The target is RPB7, a subunit of animal RNA polymerase II: MSRDIVIHPKYLGPQLNQFIQRRLLLEVEGKCDGVYGFIIAVTTIDHIGLGKITVGQGFVSYPLNFKAVVFRPFKGEVLDAVVEKVNNVGIFAQAGPLMCFISRYNIPDTIQFDPSGGQPCYKSQNEESVIKEGDAIRLRLINIRVELNEISAAATIREDYLGKL

The starting binder is a nanobody: EVQLVESGGGQVETGGSLRLSCQASGSTSSIYTMAWFRQRPGKEREFVATIIVGLGRATYGSSVKGRFTISRDNAKSTVYLQMNSLKPEDTAVYYCYAQLRRSSSWGQGTQVTVSS

The site on the target combines a helical stretch (Q18 to L26), the loop residues E29, G30, G96 and P97, and strands bearing I40, A41, V69, F71, E77 and L79. Each chain is numbered sequentially, with no antibody scheme. All structures and binding effects described here are computed predictions, not measurements.

The first variant combines Y32K, Y97W and R101H. In the starting design, our current lead, CDR1's Y32 hydrogen-bonds to the target's G30 backbone and rests against G96 and P97. In CDR3, Y97 grazes the target's E29, and R101 grazes Q94 and M99. Predicted binding is weaker. No reliable pose emerges, so the responsible mutation cannot be identified.

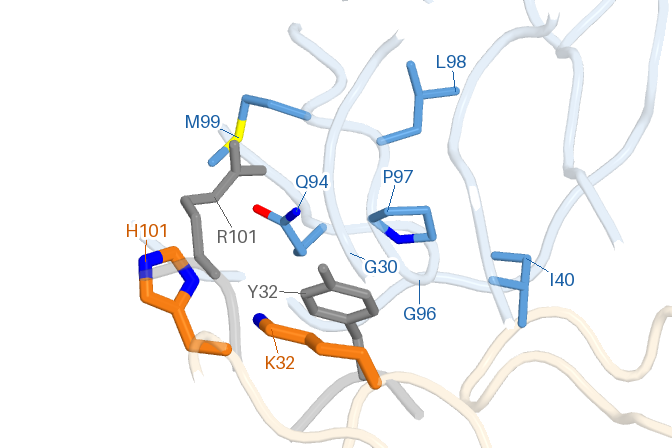
Y32K and R101H near target G30, Q94, G96 and P97, with old side chains gray, new ones orange and target residues blue. The close-ups each come from a single predicted structure, whose polar contacts are dashed; the description keeps to bonds found in a majority of the models.

L55T changes a CDR2 leucine that lies against the target's F71 and L79. The mutation is expected to hurt. Its pose is uncertain, but a small, polar threonine probably covers this hydrophobic pair less well.

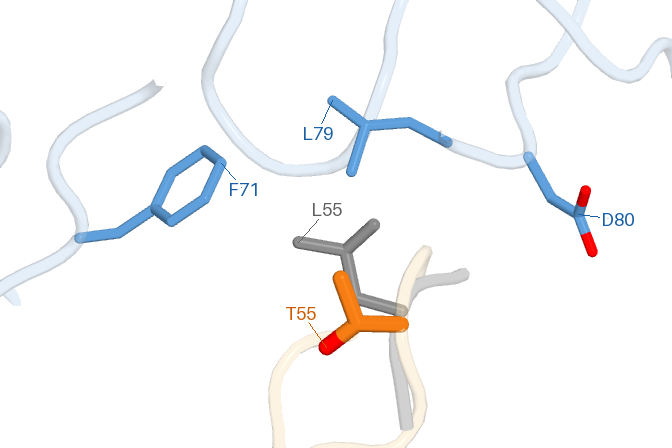
L55T overlaid on the lead's pose, beside target F71 and L79.

Next, L55Y replaces the same leucine, and G54R changes its neighbor, which skims the target's D80. Together they are predicted to destabilize the complex. With no dependable pose, crowding by the larger side chains is only a guess.

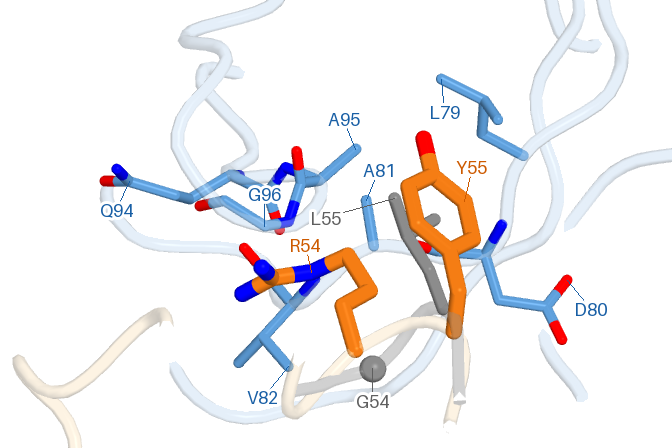
L55Y and G54R overlaid on the lead's pose, near target L79, D80 and V82.

I52T, Y97D and Q99N alter the binder's contacts with target F71, E29 and G30, respectively. This variant is predicted to weaken binding. Its placement is unresolved, though it plausibly gives up hydrophobic contact at 52 and brings a negative charge toward E29.

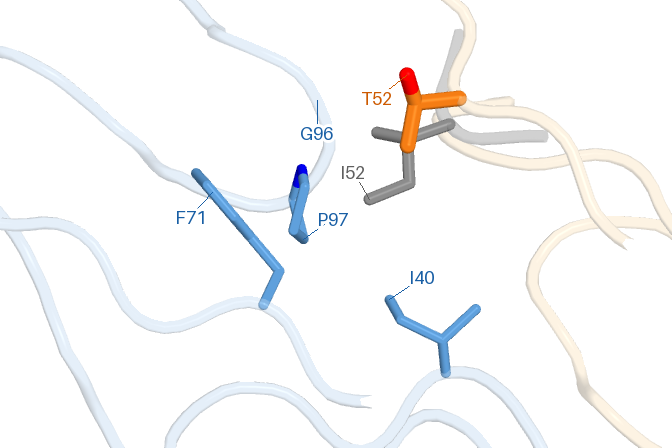
I52T overlaid on the lead's pose, near target I40 and F71.

I52L and L55R change two CDR2 residues that share the target's F71. Predicted binding again weakens. The model settles on no pose, but a charged arginine may be a poor partner for F71 and L79.

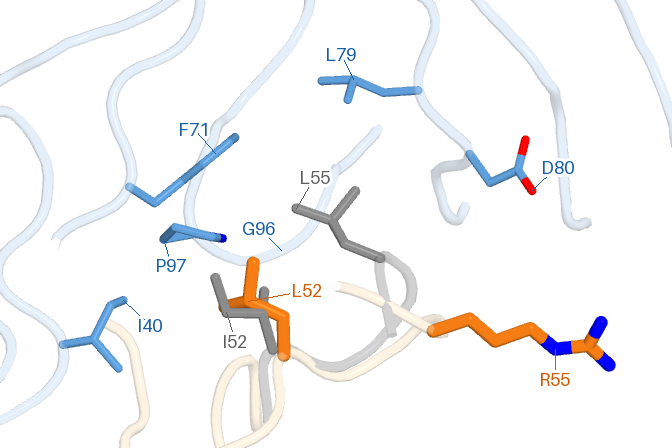
L55R and I52L overlaid on the lead's pose, around target F71 and L79.

S104Y enlarges a CDR3 serine that has no lasting contact with the target. It is expected to hurt. No trustworthy pose is available to explain why.

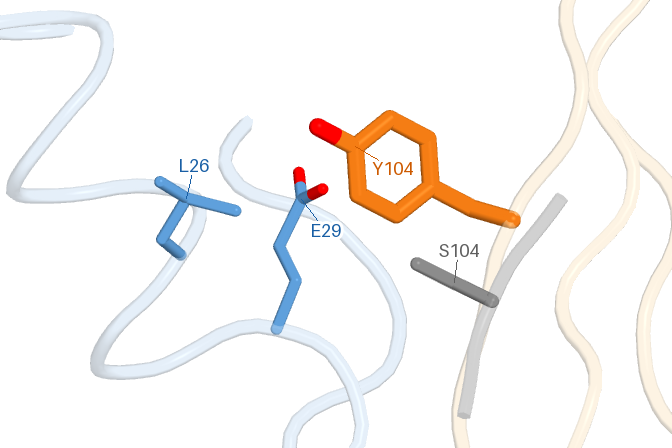
S104Y near target L26 and E29.

Now S104Y comes with L55I and Y97R, changing the leucine on target F71 and L79 and the tyrosine at the edge of E29. Predicted binding is much stronger, and this variant becomes the current lead. I55 keeps both hydrophobic partners and adds A95. R97 forms a salt bridge with E29 and a hydrogen bond to the I40 backbone, while Y104 lies against E29 and hydrogen-bonds to the backbone of E29 and G30.

Elsewhere, binder V53 gains a backbone hydrogen bond with target G96, binder R45 lets go of L25 and E29, and binder Q99 loosens from G30. In effect, R97 takes over E29 from R45, perhaps anchoring CDR3 where Y104 can be useful. No mutation can claim the gain alone, but the contrast with S104Y by itself shows how much context matters.

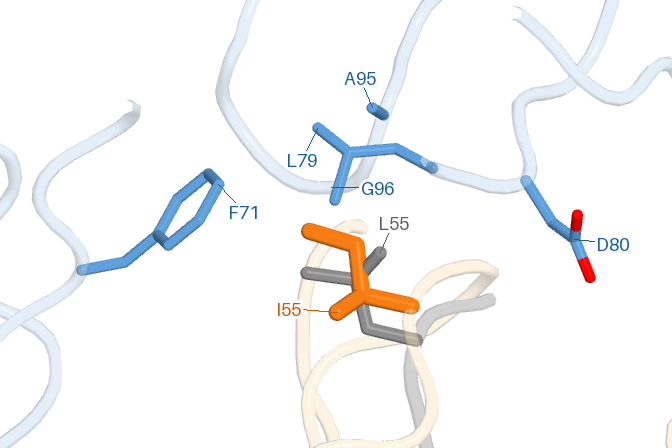
L55I beside target F71, L79 and A95.

I55T, R97Y and Q99M replace the isoleucine on that hydrophobic patch, the arginine paired with target E29, and a glutamine that brushes G30 and I40. They are predicted to destabilize the complex severely. No clear pose remains. Tyrosine cannot supply the salt bridge, and threonine at 55 has already fared poorly, so both may contribute.

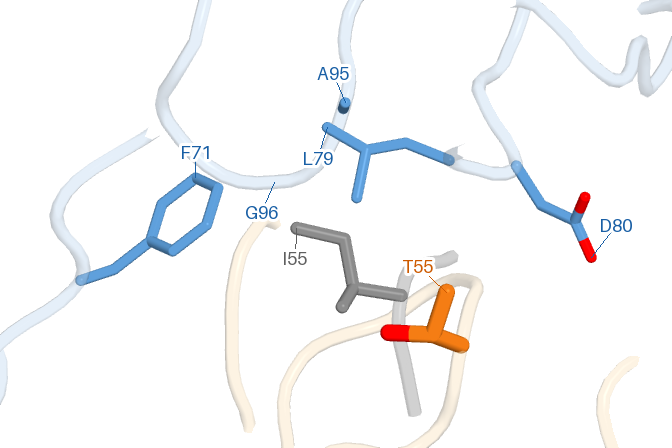
I55T overlaid on the lead's pose, near target F71, L79 and A95.

I55S changes only the residue touching target F71, L79 and A95. It is predicted to weaken binding. Serine makes just glancing contact with F71, E77 and L79, and a new backbone hydrogen bond between binder G54 and target D80 apparently fails to compensate. This points to a need for hydrophobic bulk at 55.

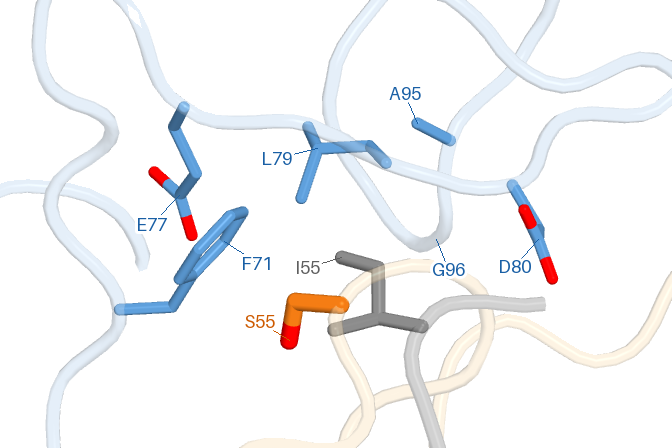
I55S near target F71, E77 and L79.

Y32K and Y104D replace two tyrosines, one against target Q94, G96 and P97, the other hydrogen-bonded to the E29 and G30 backbone. The pair is expected to hurt. K32 keeps the same neighbors, whereas D104 has no stable contact. Position 104 is thus the likelier culprit, since aspartate is short and shares the charge of E29.

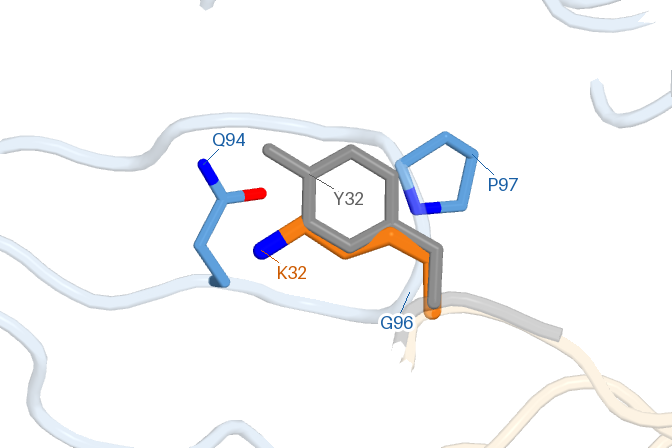
Y32K against target Q94, G96 and P97.

Y32F and Y104P change those tyrosines again, along with T33K at a threonine resting on target I40. Predicted binding is far weaker. The pose shifts: F32 trades Q94 for G30, and P104 touches L26 but loses the tyrosine's hydrogen bonds. K33 forms a salt bridge with E29 and bonds to the I40 backbone, while binder R97 loses its own bond to I40 and F47 leaves target V69. The lysine may be competing for partners that R97 already serves, and added contacts at binder F37, T50 and I52 evidently do not make up the difference.

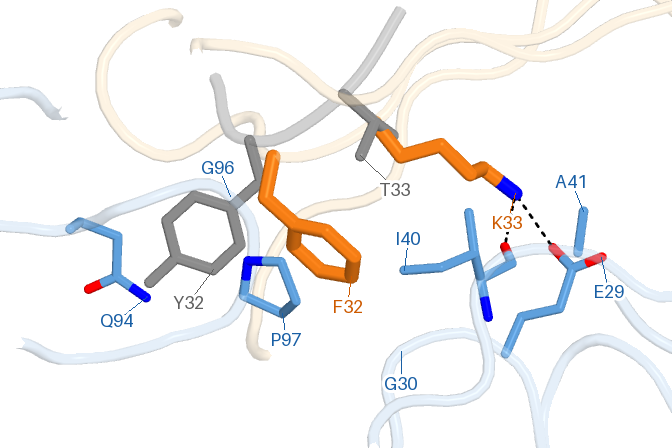
Y32F and T33K near target E29, G30, I40 and P97.

G54N and R101K change a glycine that skims target D80 and an arginine that now has no persistent contact. They are predicted to stabilize the complex, and both join the current lead. N54 lightly touches D80, A81, V82 and Q94, K101 stays clear, and binder I52 gains contact with target I40. CDR2 may fit a little more snugly, though the two mutations are not tested separately.

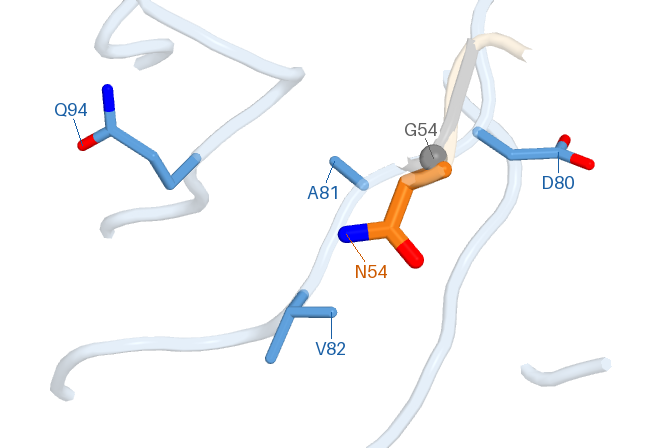
G54N beside target D80, A81, V82 and Q94.

L100G removes a CDR3 side chain that makes no regular contact with the target. The mutation is expected to help and is carried forward. Glycine makes no contact either, but the binder's framework settles against the target's helix: F37 meets L25, and R45 makes a backbone hydrogen bond to Q21, albeit near the like-charged R22. Y104 loses its hydrogen bonds to the E29 and G30 backbone. The benefit is presumably indirect, perhaps from a more flexible loop.

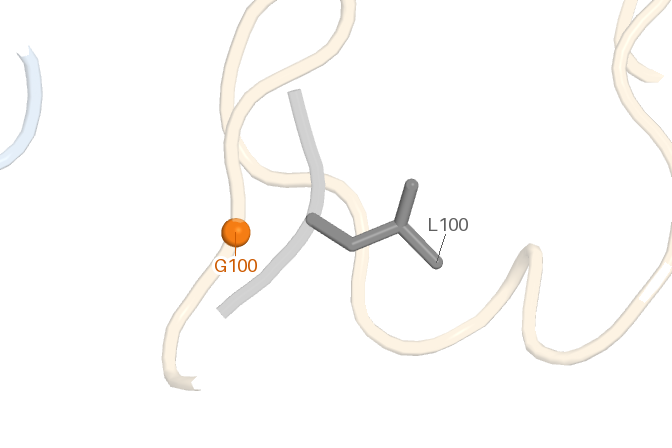
L100G, with no target residue close enough to draw.

V53A and R57Y alter a CDR2 valine that grazes target G96 and an arginine that lies on F71 and forms a salt bridge with E77. They are predicted to weaken binding greatly. A53 still grazes G96, and Y57 keeps F71 but offers E77 only a hydrogen bond. Binder Y32, F37 and E44 also lose contact with target Q94, L25 and Q18, respectively. Losing the charge pair is a plausible cause, although V53A may share the blame.

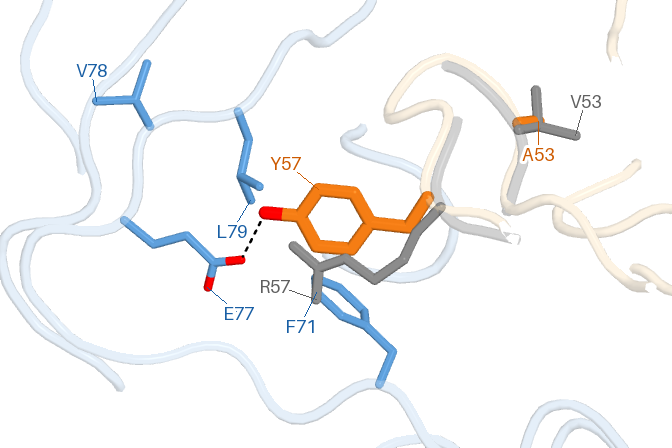
R57Y and V53A, with target F71, E77 and L79.

R57G removes that arginine's side chain, while T50V changes a threonine against target I40 and V69. Predicted binding is weaker than the current lead's. V50 keeps its partners and adds A41, but G57 loses both F71 and E77, which again suggests that the arginine matters.

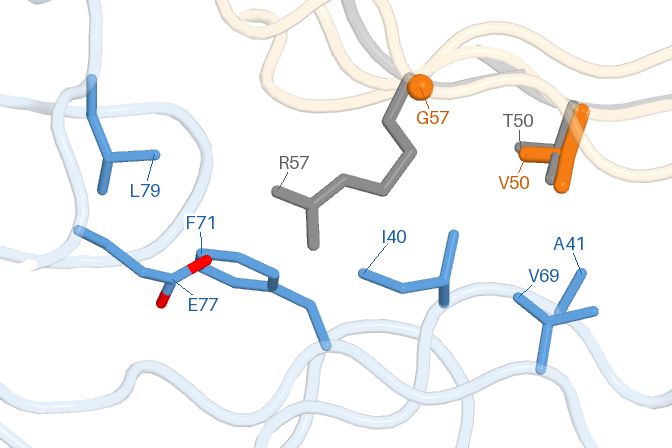
T50V and R57G near target I40, V69, F71 and E77.

The best design carries G54N, L55I, Y97R, L100G, R101K and S104Y. Its interface is modelled with confidence, and its predicted binding is much stronger than at the start.

Final sequence: EVQLVESGGGQVETGGSLRLSCQASGSTSSIYTMAWFRQRPGKEREFVATIIVNIGRATYGSSVKGRFTISRDNAKSTVYLQMNSLKPEDTAVYYCRAQGKRSYSWGQGTQVTVSS

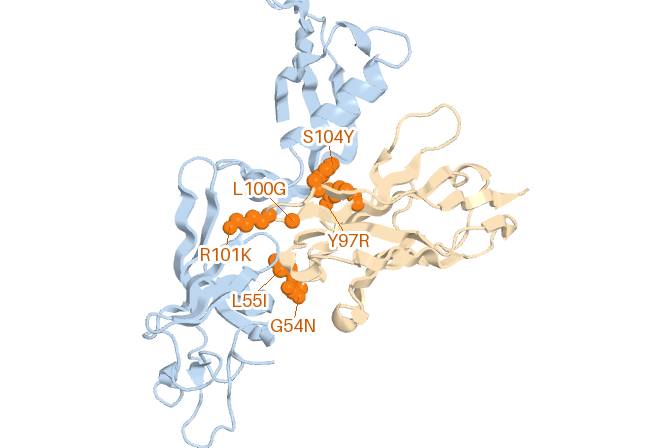
The final complex, with the target pale blue, the binder pale orange and the mutated side chains as orange spheres.

For this target, the predictions favor hydrophobic coverage of the strands, flanked by two salt bridges. Binder position 55 suits a branched hydrophobic residue such as isoleucine over target F71, L79 and A95, with I52 covering I40 and F71. Arginines at 57 and 97 pair with target E77 and E29. In the company of I55 and R97, tyrosine at 104 lies on L26 and E29 and hydrogen-bonds to E29. Binder Y32 covers G96 and P97, framework F47 covers A41, T43 and V69, and F37 and W106 meet L25. Glycine is favored over leucine at 100, away from direct contact.

The predictions most clearly disfavor small polar residues at 55. Evidence from combined mutations also argues against tyrosine or arginine there, replacing either salt-bridging arginine, aspartate or proline at 104, and a lysine at 33 that may compete with R97.